The target was the self-protective colicin-like immunity protein from an unclassified Butyrivibrio: MEKVLGLFKELLQFFKNYGDSRITPQYKSLQGAIEYLESDALEEDKVDCIEACYRSLYPPREGLSEFYVFNKDADRMNEINSELERIKGELGRAVAAVLDQ

The starting binder was a nanobody, numbered here sequentially rather than by an antibody scheme: QVQLQESGGGLVQAGGSLRLSCAASGSTFNILVSGWYRQAPGKEREFVAAILKDGSLEYADSVKGRFTISRDNAKNTVYLQMNSLKPEDTAVYYCAVYKNFGTKRWYWGQGTQVTVSS

The site combined a target loop bearing Y68, F70 and K72 with a helical stretch from A74 to E85. The binder's CDR1 and CDR2 met the loop, CDR3 lay mainly against the helix, and framework residues touched both. All structures and binding effects below were computed, and none was measured.

## Variant 1: positions 52 and 106

The binder substitutions were L to F at position 52 and W to F at position 106. L52 had touched target F70, while W106 had rested on A74 and M77 and hydrogen-bonded to A74 and N78. As a result of the pair, predicted affinity decreased. F52 still met F70, and F106 kept its neighbours without the hydrogen bonds. The smaller ring may have fitted the helix less well. The start remained the working design.

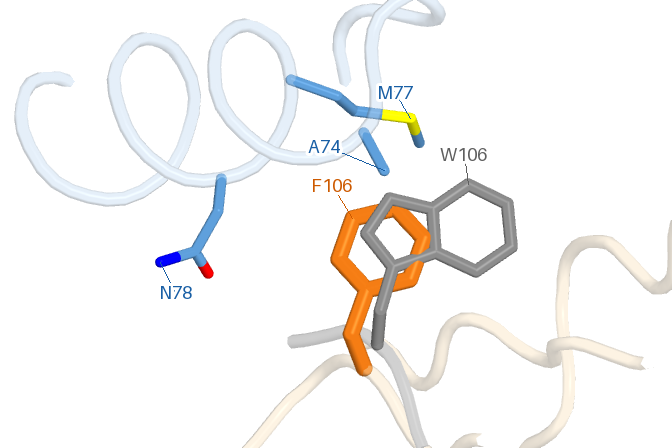
W to F at position 106, with the old side chain gray, the new one orange, and target A74, M77 and N78 blue. Only one of the repeated predictions is pictured each time, with dashes for its possible hydrogen bonds; the text counts only contacts that most of the models share.

## Variant 2: positions 98 and 104

This variant combined Y to F at position 98 with K to M at position 104. Y98 had touched target M77 and hydrogen-bonded to N81; K104 had bonded to the F67 backbone and formed a salt bridge with E85, close to K88. The computed verdict for binding was improvement, and both were kept. F98 packed against M77 and N81, and M104 against N81 and E85. Less repulsion from K88, or easier burial of nonpolar groups, may have outweighed the lost polar bonds.

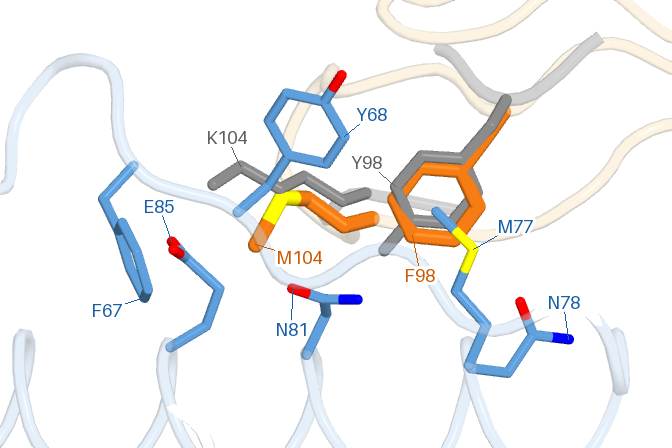
Y to F at position 98 and K to M at position 104, near target M77, N81 and E85.

## Variant 3: positions 33 and 105

Next came V to I at position 33 and R to F at position 105. V33 had touched target Y68 and F70, while R105 had only grazed N78. Under these substitutions, modelled affinity went down sharply. I33 additionally reached M77 and F105 settled on N78, but binder A50 lost F70. Added bulk may have disturbed a close fit.

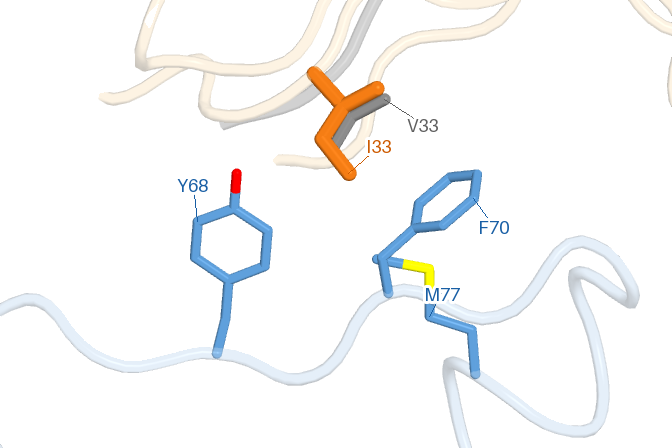
V to I at position 33, beside target Y68, F70 and M77.

## Variant 4: positions 52 and 101

L to F at position 52 returned, with F to D at position 101. L52 had lain against target F70, and F101 had no lasting partner. Judged against the working design, the pair conferred improved predicted binding and was carried forward. F52 stayed on F70 as binder V33 and E58 left it. E58 formed a salt bridge with target K72, and binder M104 reached Y68. Either this rearrangement or replacing a possibly exposed ring at 101 could have helped.

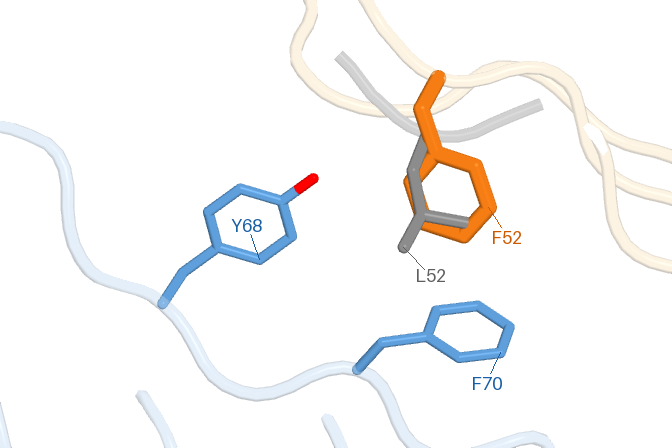
L to F at position 52, beside target Y68 and F70.

## Variant 5: positions 59 and 104

The substitutions were Y to V at position 59 and M to Y at position 104. The Y59 backbone had hydrogen-bonded to target K72, and M104 had touched Y68 and E85. The prediction was that binding would be compromised. V59 made no stable contact, and Y104 kept only E85. A shifted backbone at 59 or a less adaptable side chain at 104 could have been responsible.

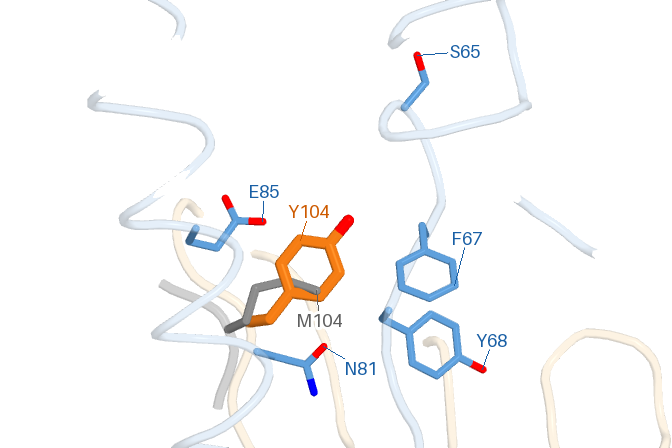
M to Y at position 104, near target Y68, N81 and E85.

## Variant 6: positions 98 and 105

F to I at position 98 accompanied R to Q at position 105. F98 had spanned target M77 and N81, and R105 had brushed N78. As a result, predicted affinity decreased greatly. Q105 touched N78, but I98 lost N81, binder M104 lost Y68, and the salt bridge from binder R45 to D75 disappeared. Isoleucine probably lacked the ring's reach.

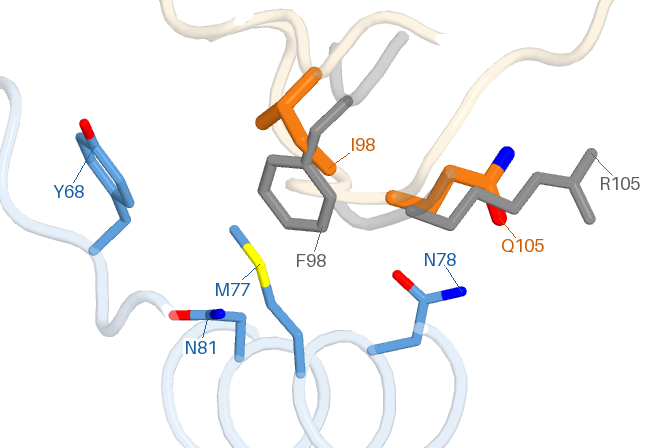
F to I at position 98 and R to Q at position 105, near target M77, N78 and N81.

## Variant 7: positions 32 and 98

This variant carried L to I at position 32 and F to V at position 98. L32 had touched target Y68, and F98 had covered M77 and N81. The computed verdict for binding was severe impairment. I32 kept Y68, whereas V98 held only M77. Shortening residue 98 seemed the likelier cause, and a new hydrogen bond from binder N100 to the target S65 backbone did not compensate.

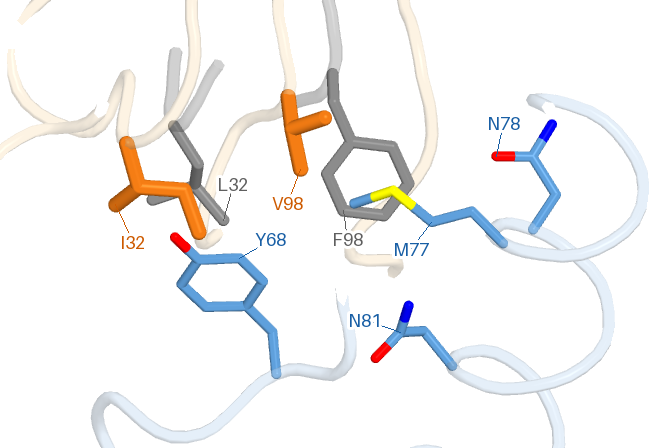
L to I at position 32 and F to V at position 98, near target Y68, M77 and N81.

## Variant 8: positions 52 and 98

F to T at position 52 and F to V at position 98 replaced the rings facing target F70 and the M77/N81 patch, respectively. Under these substitutions, expected affinity went down steeply. The complex could not be modelled reliably, so loss of aromatic packing was only a plausible explanation.

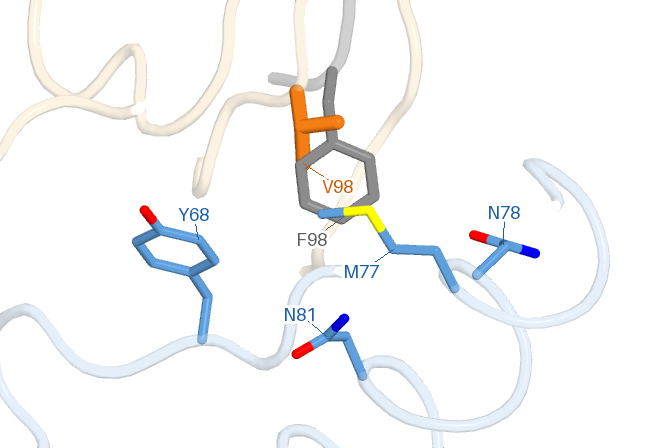
F to V at position 98, near target M77 and N81.

## Variant 9: positions 32 and 58

The substitutions were L to F at position 32 and E to L at position 58. L32 had touched target Y68, and E58 had formed a salt bridge with K72. Judged against the working design, they conferred essentially no change in predicted binding and were not kept. F32 met E66 and Y68, and L58 met F70 and K72. Extra packing may have offset the lost charge pair.

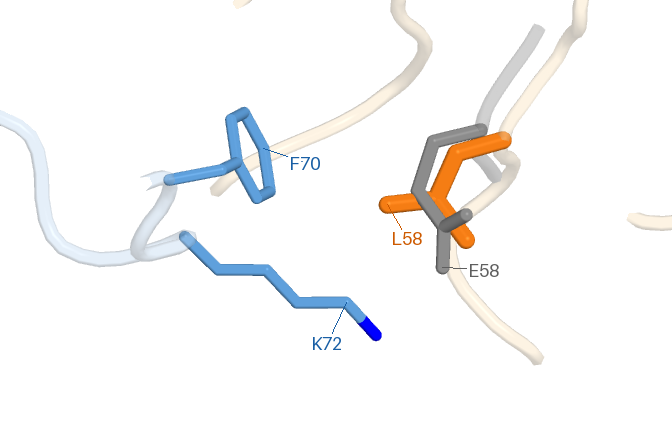
E to L at position 58, beside target F70 and K72.

## Variant 10: positions 52 and 106

F to I at position 52 came with W to H at position 106. F52 had touched target F70; W106 had covered A74 and M77, its backbone bonded to N78. Binding was expected to be compromised. Those contacts survived and H106 added a hydrogen bond to N78, but binder E58 lost its salt bridge to K72. That loss, or histidine's smaller and more polar ring, may have mattered.

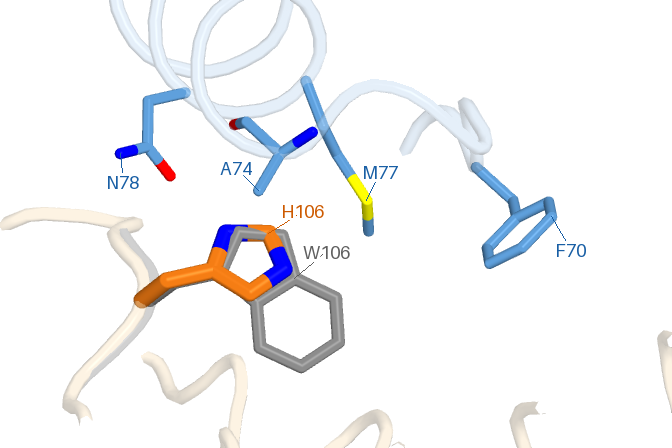
W to H at position 106, near target A74, M77 and N78.

## Variant 11: positions 28 and 30

T to I at position 28 and N to G at position 30 altered CDR1 residues with no persistent target contact. With these substitutions, predicted affinity roughly held, and neither was kept. The new residues also stayed clear of the target, which probably explained the tolerance.

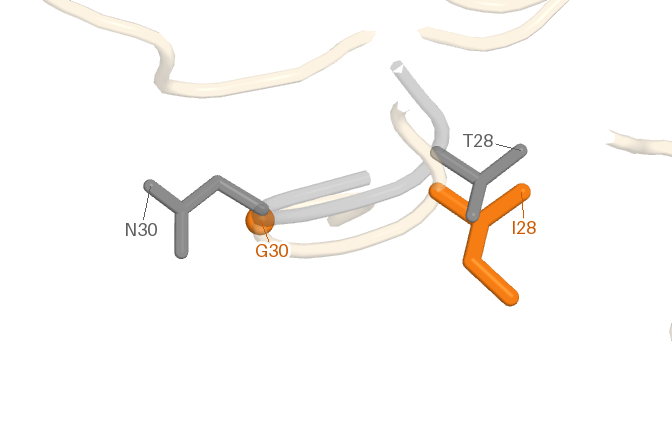
T to I at position 28 and N to G at position 30, with no target residue near enough to draw.

## Variant 12: positions 30 and 104

N to G at position 30, off the interface, was paired with M to R at position 104, where methionine had touched target Y68 and E85. The modelled verdict for binding was impairment. R104 bonded to the S65 and F67 backbones and formed a salt bridge with E85, but lost Y68 and brought positive charge near K88. Since G30 had seemed harmless in variant 11, arginine was the likelier cause, perhaps through repulsion and the cost of shedding water.

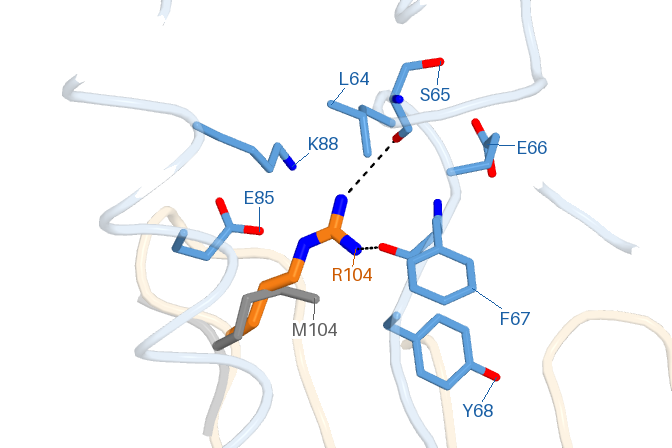
M to R at position 104, near target S65, F67, Y68, E85 and K88.

## Variant 13: positions 52 and 106

This variant joined F to I at position 52 with W to I at position 106. F52 had rested on target F70, and W106 on A74 and M77, with a backbone bond to N78. Under the pair, computed affinity went down sharply. I52 touched Y68 and F70, while binder E58 left K72. I106 touched A74 and N78 but lost M77 and the hydrogen bond, suggesting that this patch suited a broad ring.

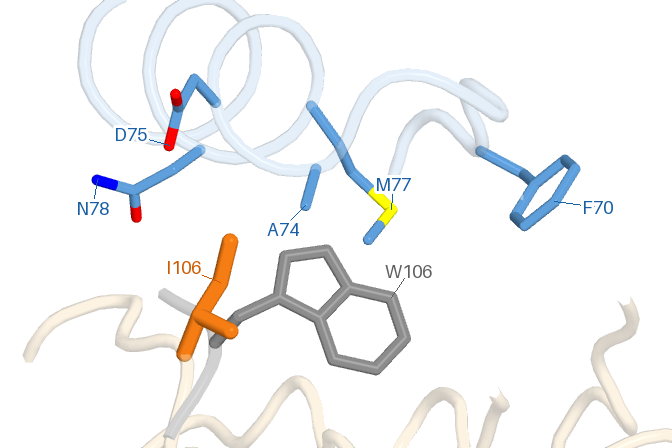
W to I at position 106, near target A74, M77 and N78.

## Variant 14: positions 59 and 98

The substitutions were Y to L at position 59 and F to L at position 98. The Y59 backbone had bonded to target K72, and F98 had touched M77 and N81. Judged against the working design, they conferred greatly diminished predicted binding. L59 lost K72, and L98 traded N81 for N78. Salt bridges to target D75 and K72 vanished, although binder D54 gained one with R22. The binder may have shifted without the ring at 98.

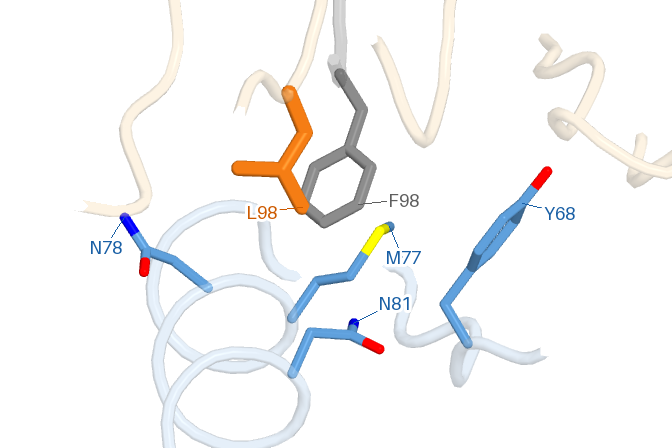
F to L at position 98, near target M77, N78 and N81.

## Variant 15: positions 33 and 52

V to M at position 33 and F to Y at position 52 changed residues that had touched target Y68 and F70, respectively. Binding was predicted to be badly compromised. No trustworthy bound arrangement emerged, so contacts could not explain the result, though crowding against the loop was possible.

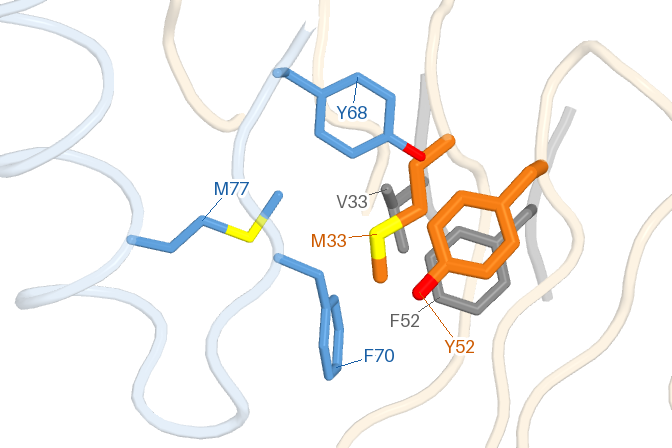
V to M at position 33 and F to Y at position 52, near target Y68, F70 and M77.

## Variant 16: positions 32 and 52

L to Y at position 32 came with the reversion F to L at position 52. L32 had touched target Y68, and F52 had touched F70. After these substitutions, predicted affinity held about level, and the working design stayed. Both new residues kept those partners. Binder V33 and E58 regained F70, while E58 lost K72 and M104 lost Y68. Either leucine served about as well at 52, or Y32 made up the difference.

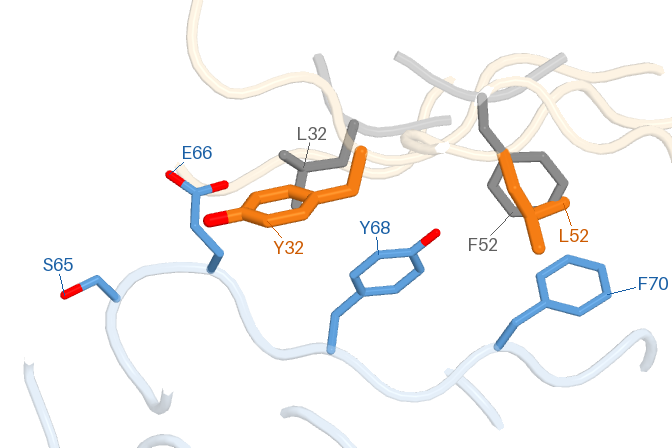
L to Y at position 32 and F to L at position 52, near target Y68 and F70.

## The resulting design

The best design was variant 4, with far better predicted binding than the start and a confidently modelled interface. It carried L to F at position 52, Y to F at position 98, F to D at position 101 and K to M at position 104.

Its sequence was: QVQLQESGGGLVQAGGSLRLSCAASGSTFNILVSGWYRQAPGKEREFVAAIFKDGSLEYADSVKGRFTISRDNAKNTVYLQMNSLKPEDTAVYYCAVFKNDGTMRWYWGQGTQVTVSS

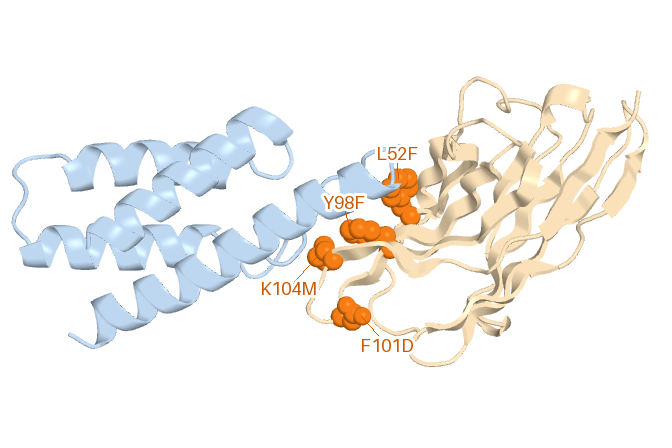
The whole final complex, with the target pale blue, the binder pale orange and side chains differing from the start as orange spheres.

## What the target wanted

Along the target helix, the predictions favored binder F98 over M77 and N81, and W106 over A74 and M77. Every variant with a smaller residue at either position fared worse, although substitutions always came in pairs. At binder position 104 they favored neutral, flexible methionine over lysine or arginine, which paired with target E85 but also approached K88. The variant with tyrosine there also fell short.

At the target loop, they favored a small valine at binder position 33 beside Y68, and phenylalanine or perhaps leucine at 52 against F70. Variants with larger residues at 33, with isoleucine, threonine or tyrosine at 52, or without Y59 and its backbone bond to target K72 were disfavored. Binder positions 28, 30, 32 and 58 appeared more tolerant. Framework residues Y37, R45, F47 and W108 supported the interface from target F70 to D75 but were never varied. Overall, the predictions favored preserving the broad rings against the helix, avoiding extra bulk at 33, and keeping positive charge away from target K88.